# Shaping a nanobody against a surface-adhesin protein E-like domain

We begin with a nanobody of 118 residues that has no settled place on its target: the model cannot say with confidence how the two sit together. The target is a surface-adhesin protein E-like domain-containing protein from Alphaproteobacteria, and our sequence may be just one domain of it.

Here is the target: MIKKLIIFFTLFIVFFSNKAFADWEKFGETESATYYINFNETSYDDKYIYYWVLTDYFKEQENSFITSKYFSKKVYKQTDCKRFRTSAMQIILYENKMSEGNILINESYKESSFTTPIFESIGFEELEQICSHIEK

And here is the starting nanobody: EVQLVESGGGVVQPGGSLRLSCAASGFTISDYFMAWYRQAAGIERELIASITSSGSAYYVDSVKGRFTISRDNSENTMYLQMNSLRAEDTGLYYCARLGPEGFERDYWGQGTLVTVSS

Computed backbone of the complex, before any changes:
Amino acid sequence: MIKKLIIFFTLFIVFFSNKAFADWEKFGETESATYYINFNETSYDDKYIYYWVLTDYFKEQENSFITSKYFSKKVYKQTDCKRFRTSAMQIILYENKMSEGNILINESYKESSFTTPIFESIGFEELEQICSHIEK
Amino acid sequence: EVQLVESGGGVVQPGGSLRLSCAASGFTISDYFMAWYRQAAGIERELIASITSSGSAYYVDSVKGRFTISRDNSENTMYLQMNSLRAEDTGLYYCARLGPEGFERDYWGQGTLVTVSS
Repeated sequence: MIKKLIIFFTLFIVFFSNKAFADWEKFGETESATYYINFNETSYDDKYIYYWVLTDYFKEQENSFITSKYFSKKVYKQTDCKRFRTSAMQIILYENKMSEGNILINESYKESSFTTPIFESIGFEELEQICSHIEK
Repeated sequence: EVQLVESGGGVVQPGGSLRLSCAASGFTISDYFMAWYRQAAGIERELIASITSSGSAYYVDSVKGRFTISRDNSENTMYLQMNSLRAEDTGLYYCARLGPEGFERDYWGQGTLVTVSS
């Protein structure tokens, strides 16, 4: 009885835990937010890797620009690992943490604008993580 | 080589109108989120209006209904139409290009002065 119950709970926990980790992997943290990459939803052409970055803020963000409050954002990235440069393709702001709740802004950029992240920034860590992922 | 040049500021009476222009060079204005900021004496610059690359416009409450942000892509120029001006609208007006990931400013213009006084 007890052994069967323990096995059942163990399988349930592992299954649930694996699904949660498979979507977002933490790669960094600042004083304001935790940062994640979704390695399971990457795509790659000959030059670029495409992926989502999630920023999960510790405090509700207020931005008079959009006249709404939000807790998280997703940015779709196009990254050139050879040149170590990245471009934002799309930005989505979410009402709640971890990309949950109502979408407050969902805007795409018409054209790429590549930037090189500053050494030791969260953007530098992002590119190190995503670019080492494709080398694996 | 990114440049933003504001123009159209001046002295107007309360209730008057002005149209500010922001001529952009070194990039295509419709590819970026763009904004107008205002700086009154002794105060930090404040965001007042913005336009996304898709053309959606946003305003702070103090200017909603009075100010209109727009752009002319063929002239690579952004505009701010200011109507029903008030004394508290006095200040230096800047256009800005916003960064792609969080509405941070990455380039500024030099500013154009708007004075609203009777």

We number residues sequentially along each chain, without an antibody numbering scheme. Every structure is predicted, and every effect on binding is computed from the modelled interface rather than measured. Each design is made from the best one so far, the working design, and compared with it.

## 1. Tyr59Asn and Leu98Gly

Predicted binding affinity following Tyr59Asn and Leu98Gly turns out lower. These replacements take an aromatic ring from the binder's second binding loop, CDR2, and a hydrophobic side chain from its third, CDR3. Neither version is placed reliably, so we have no contacts to explain the loss, and we keep the starting sequence.

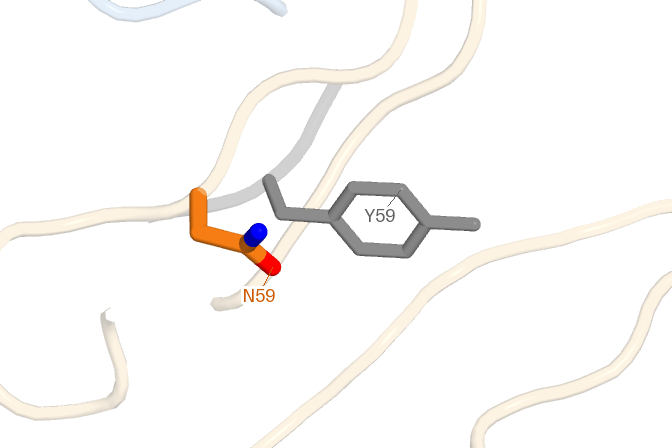
Tyr59Asn, with the old side chain gray and the new one orange; target residues, blue in these close-ups, are too distant to be drawn here. Only one of the repeated predictions is pictured each time, with dashes for its possible hydrogen bonds; some don't hold up in repeat predictions, and the text doesn't count them.

## 2. Ser50Trp

Carrying Ser50Trp, the binder is predicted to bind worse than the working design. A small hydroxyl side chain in CDR2 becomes a bulky double ring, but with the docking uncertain before and after, we cannot say what either meets. The serine stays.

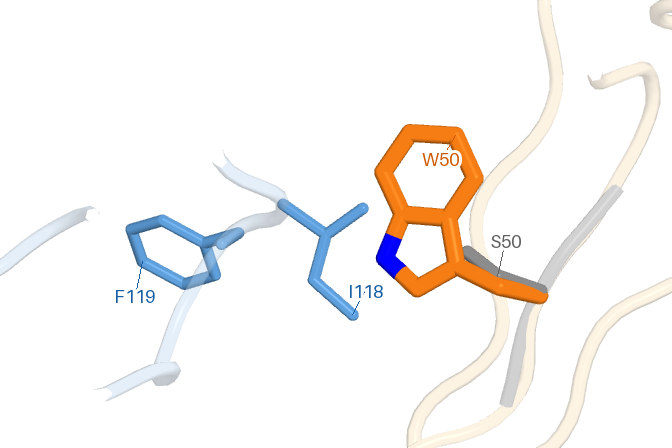
Ser50Trp with target Ile118 and Phe119, the old binder laid onto the new pose.

## 3. Phe33Arg

Phe33Arg is computed to be a probable impairment on this target. We exchange an aromatic ring in the binder's CDR1 for a flexible, positively charged chain. No dependable arrangement emerges to tell us why that hurts, and we keep the phenylalanine.

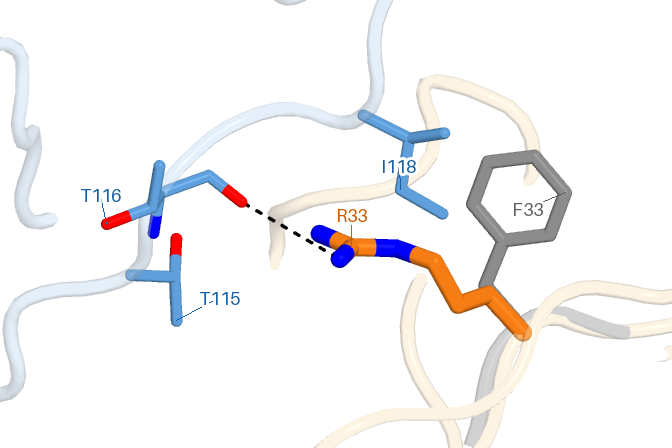
Phe33Arg with target Thr115, Thr116 and Ile118, the old binder laid onto the new pose.

## 4. Glu101Trp

When we assess the Glu101Trp variant, it is expected to bind the target less strongly than the working design. CDR3 gives up a negative charge for a broad aromatic surface. The complex remains too uncertain for us to read contacts, and the glutamate stays.

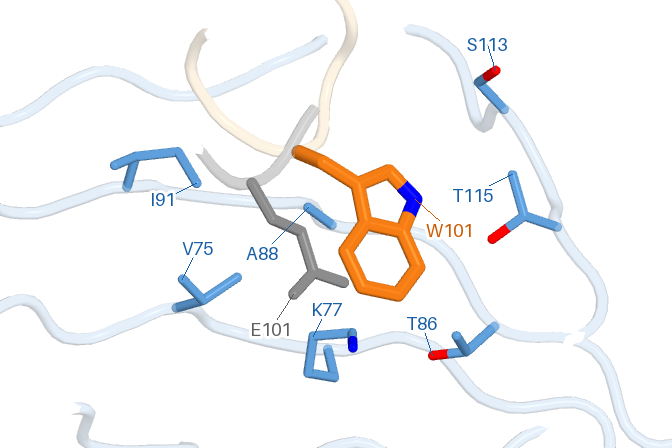
Glu101Trp with target residues including Val75, Lys77, Ala88 and Ile91.

## 5. Thr52Lys

Following Thr52Lys, modelled affinity comes out lower. A short polar side chain in CDR2 becomes long and positive. Again the binder finds no convincing position, so the cause stays open and we drop the replacement.

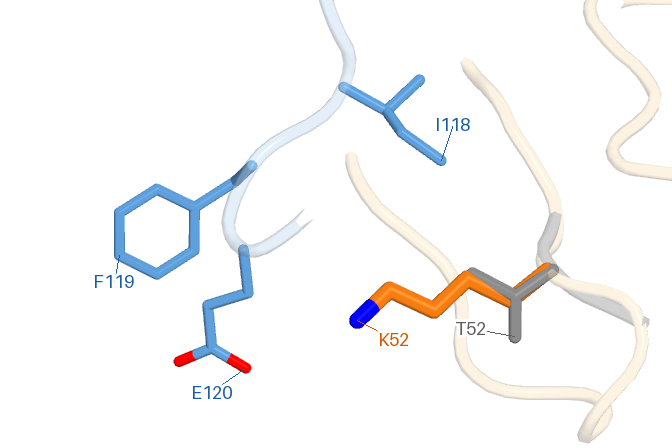
Thr52Lys with target Ile118, Phe119 and Glu120, the old binder laid onto the new pose.

## 6. Ser50Thr

With Ser50Thr, the binder is expected to bind worse than the working design. This CDR2 replacement keeps the hydroxyl and adds only a methyl group. We have no trustworthy interface to explain the result, and our working design is still the starting sequence.

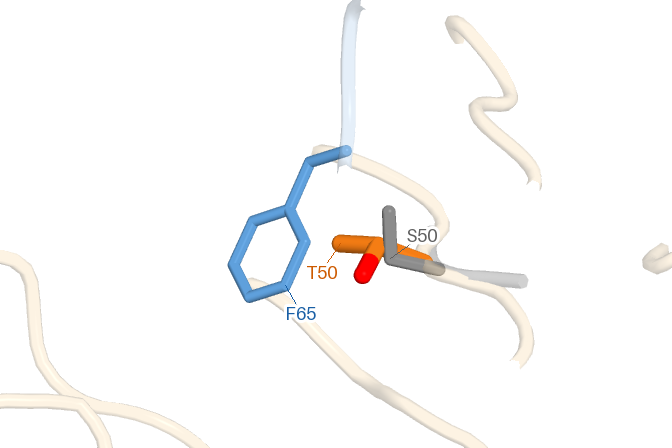
Ser50Thr with target Phe65.

## 7. Asp31Tyr and Gly102Glu

For Asp31Tyr with Gly102Glu, the prediction is a probable improvement. Where the placement was uncertain, we now have contacts to read. The binder's Tyr31, in CDR1, rests against Lys110 and Glu111 in a target loop. Its Glu102, in CDR3, forms a salt bridge with Lys73 on a target strand.

Both make chemical sense. A tyrosine can lie along the carbon stems of charged side chains, whereas an aspartate might be repelled by target Glu111, and glutamate offers a charge that glycine lacks. We cannot divide the credit, and both replacements enter the working design.

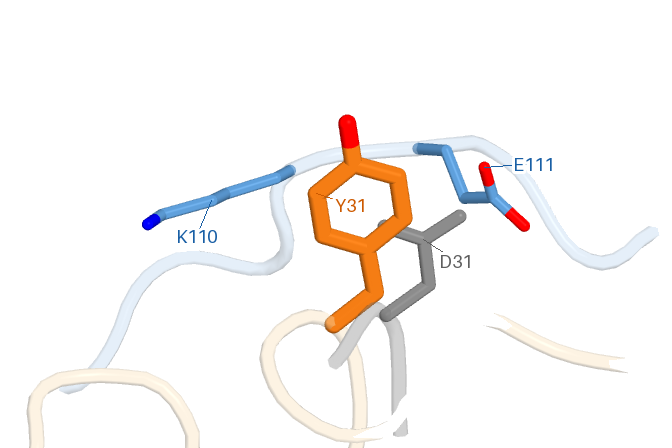
Asp31Tyr with target Lys110 and Glu111.

## 8. Ser54Tyr and Arg105Pro

The variant with Ser54Tyr and Arg105Pro is predicted to bind the target more strongly than the working design. In CDR2, the binder's Ser54 hydrogen-bonds to target Glu107; the tyrosine instead spreads across target Ser108, Tyr109 and Lys110. Its neighbours adjust: binder Ser53 gains a hydrogen bond to the backbone of target Lys110, and binder Tyr58 takes over from binder Thr52 in bonding to target Glu107.

Binder position 105, in CDR3, makes no lasting contact as either arginine or proline. The wider packing may help, or proline may stiffen the loop, and this pair cannot tell us which. We carry both forward.

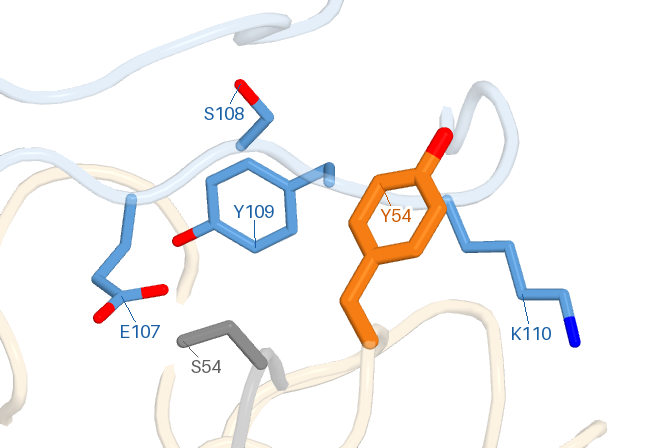
Ser54Tyr with target Glu107, Ser108, Tyr109 and Lys110.

## 9. Ile29Phe

Ile29Phe is modelled as a probable improvement, and a large one. Yet neither side chain at this CDR1 position stays in touch with the target.

The changes are next door. Binder Ser30 gains a hydrogen bond to target Glu111. Binder Tyr31 moves its packing from target Glu111 to Tyr109 and hydrogen-bonds to the backbone of target Ala88. We can infer that the phenylalanine reshapes CDR1 from within, presenting its neighbours more favorably. It joins the working design.

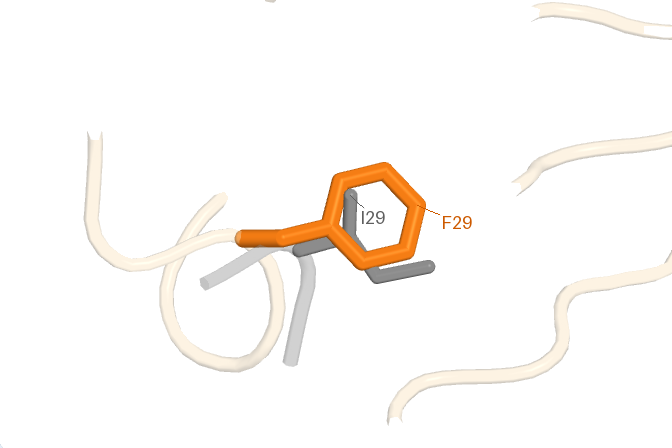
Ile29Phe, with no target residue near enough to be drawn.

## 10. Thr52Asn and Tyr54Glu

Computed affinity following Thr52Asn and Tyr54Glu turns out far lower. In CDR2, the binder's Thr52 lies against target Phe65 and Glu107; asparagine keeps the first contact and hydrogen-bonds to the second. At binder position 54, glutamate reaches only target Lys110, giving up Ser108 and Tyr109.

Some contacts appear elsewhere, but binder Leu47 leaves target Phe65, and binder Ser53 loses its bond to the target backbone. Losing the ring while adding an acid near target Glu107 is a plausible cost, although neither replacement is tested alone. We keep neither.

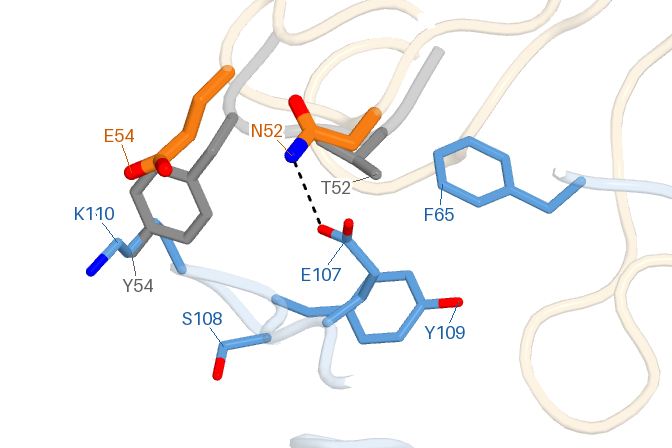
Tyr54Glu and Thr52Asn with target Phe65, Glu107, Ser108, Tyr109 and Lys110.

## 11. Phe33Met and Pro100Leu

Carrying Phe33Met and Pro100Leu, the binder is predicted to bind far worse than the working design. Its Phe33 covers target Phe65, Glu107, Ser108 and Tyr109, while methionine retains only Glu107. In CDR3, proline touches target Tyr109, while leucine also reaches Ala88 through Ile91 and Glu107.

Notice that the leucine touches more of the target, yet the whole binder shifts, and the hydrogen bonds that its Ser30 and Tyr31 gained in design 9 disappear. The pair seems to unseat CDR1, and we set it aside.

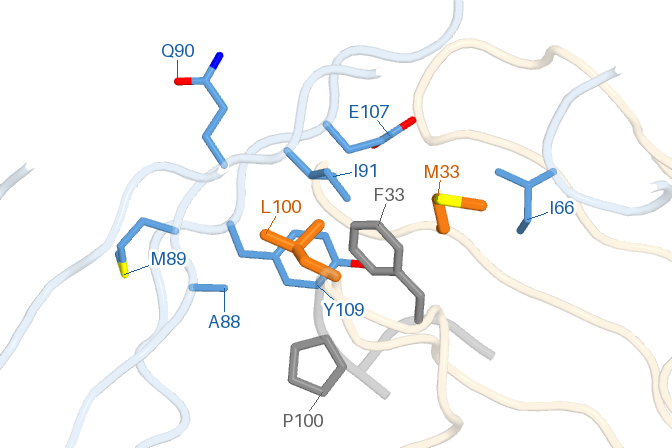
Pro100Leu and Phe33Met with target residues including Ala88, Ile91, Glu107 and Tyr109.

## 12. Ser50Trp

Assessed on the present background, the Ser50Trp variant is expected to bind more strongly than the working design. The binder's serine touches target Phe65 and hydrogen-bonds to its backbone. Tryptophan gives up that bond and spans target Phe65 and Glu107. Meanwhile, the backbones of binder Pro100 and Phe103 gain hydrogen bonds to target Tyr109 and Asn63 respectively, though binder Phe33, Thr52 and Ser53 each lose some contact.

This same replacement loses in design 2. A reasonable reading is that the big ring pays off only once the binder is seated with target Phe65 within reach. This time we keep it.

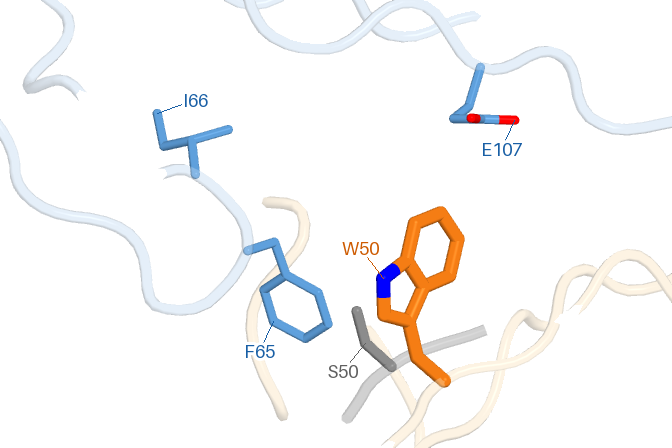
Ser50Trp with target Phe65, Ile66 and Glu107.

## 13. Phe33Leu

Phe33Leu is computed to be a probable impairment, and a severe one. The binder's Phe33 sits against target Glu107 and Tyr109; with leucine, the model can no longer place the binder reliably. Leucine is hydrophobic too, so the flat ring itself appears to matter. That fits the losses with arginine and, less directly, methionine. The phenylalanine stays.

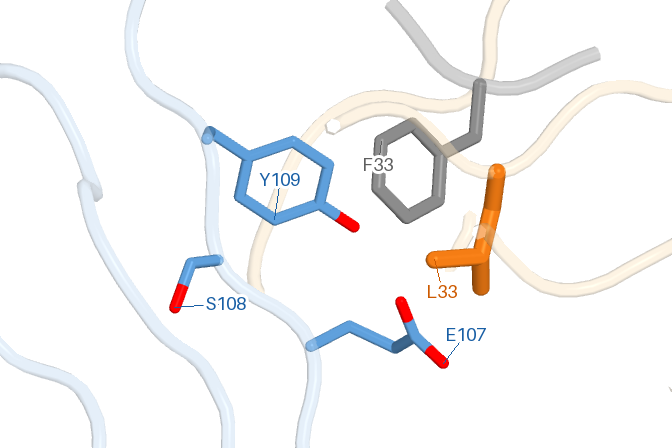
Phe33Leu with target Glu107, Ser108 and Tyr109.

## 14. Phe103Pro

After Phe103Pro, predicted affinity is lower. The binder's Phe103, in CDR3, nestles among target Phe65, Ile91, Ile105 and Glu107, and its backbone hydrogen-bonds to target Asn63. Proline keeps only the Phe65 contact.

Proline is smaller and has no backbone amide hydrogen, which could explain both kinds of loss. Binder Phe33 and Trp50 pick up contacts with target Phe65, apparently without making up the difference. We retain the phenylalanine.

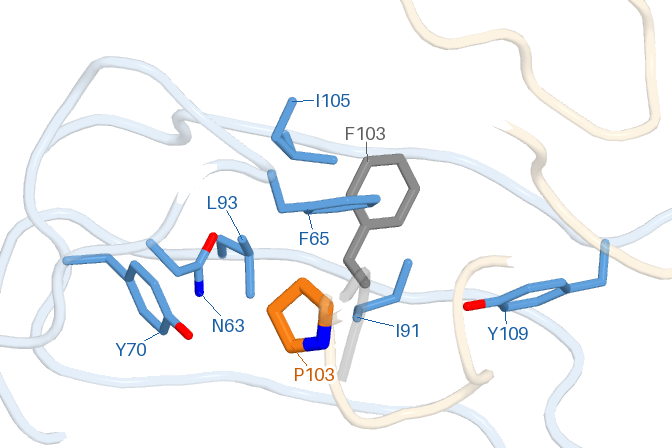
Phe103Pro with target residues including Asn63, Phe65, Ile91 and Ile105.

## 15. Tyr31Ser and Pro100Val

With Tyr31Ser and Pro100Val, the binder is modelled as binding far worse than the working design. Its Tyr31 lies along target Tyr109, Glu111, Ser112 and Ser113, with hydrogen bonds to Ala88 and Glu111. Serine offers only a hydrogen bond to the backbone of target Ser112.

Valine preserves the proline's contacts with target Ala88 and Tyr109. Suspicion therefore falls on the missing tyrosine, but valine may cost something in loop shape as well. Neither goes forward.

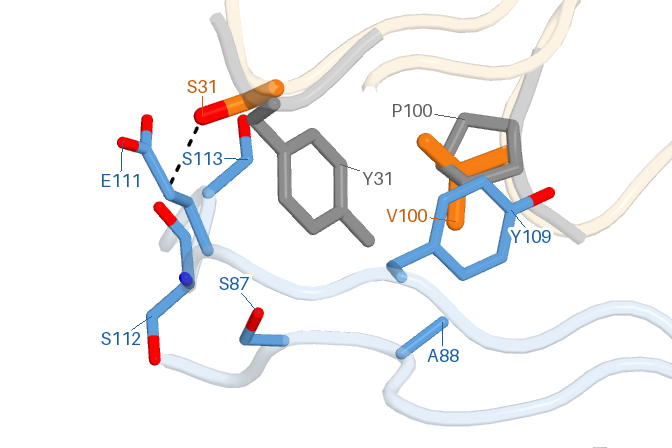
Tyr31Ser and Pro100Val with target Ser87, Ala88, Tyr109, Glu111, Ser112 and Ser113.

## 16. Pro100Val and Glu102Asp

For Pro100Val with Glu102Asp, the prediction is a probable impairment, again large. Here the valine still touches target Tyr109, but the backbone hydrogen bond and the contact with target Ala88 are gone. The aspartate loses glutamate's salt bridge to target Lys73 and finds no stable partner.

Aspartate has the same charge but is one carbon shorter, so reach may be the problem. With both positions changed, we cannot isolate the cause. The working design stands.

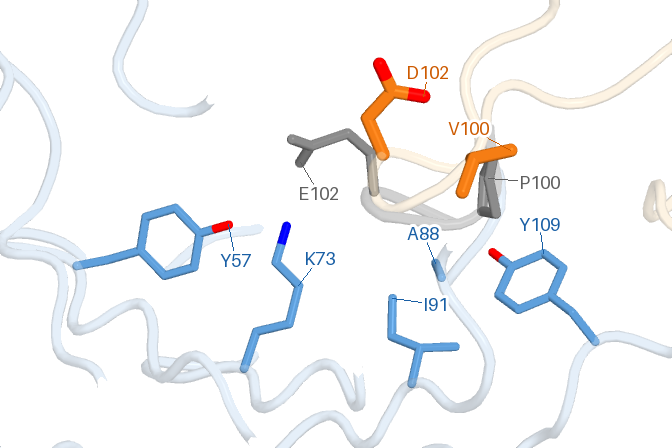
Pro100Val and Glu102Asp with target Tyr57, Lys73, Ala88, Ile91 and Tyr109.

## What this target wants from a binder

The best overall is design 12, predicted to bind far better than the start and modelled with a confident interface. It carries Ile29Phe, Asp31Tyr, Ser50Trp, Ser54Tyr, Gly102Glu and Arg105Pro.

Here is its sequence: EVQLVESGGGVVQPGGSLRLSCAASGFTFSYYFMAWYRQAAGIERELIAWITSYGSAYYVDSVKGRFTISRDNSENTMYLQMNSLRAEDTGLYYCARLGPEEFEPDYWGQGTLVTVSS

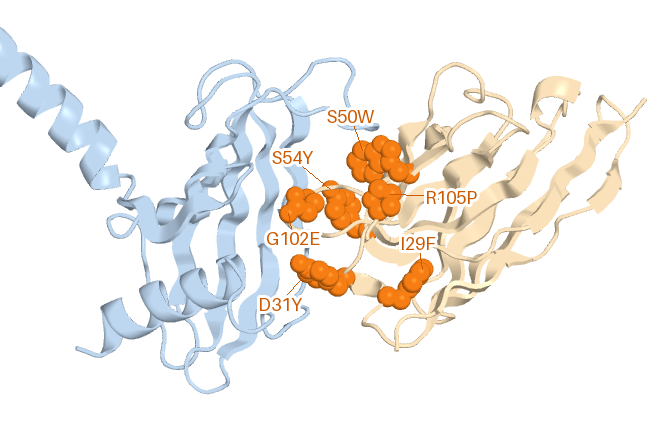
The whole final complex, with the target pale blue, the binder pale orange and the side chains that differ from the start as orange spheres.

The predictions favor aromatic side chains laid over target Phe65 and the stretch from Glu107 to Ser113. The binder's Tyr31 and Phe33 meet target Tyr109, its Trp50 and Phe103 meet target Phe65 and Glu107, and its Tyr54 rests on target Lys110. Binder Phe29 seems to support this face indirectly, and Trp50 is favored only in a binder that is already seated.

In CDR3, they favor acids long enough to reach the target's lysines: binder Glu101 pairs with target Lys77, and binder Glu102 with target Lys73. They also favor keeping binder Pro100 against target Ala88 and Tyr109, although our evidence at binder positions 31, 54, 100, 102 and 105 comes only from paired replacements.

The predictions count against giving up the binder's rings at 31, 33, 54 or 103, and against shortening its acid at 102. Even a replacement as mild as leucine for phenylalanine at binder position 33 is enough to undo the modelled interface.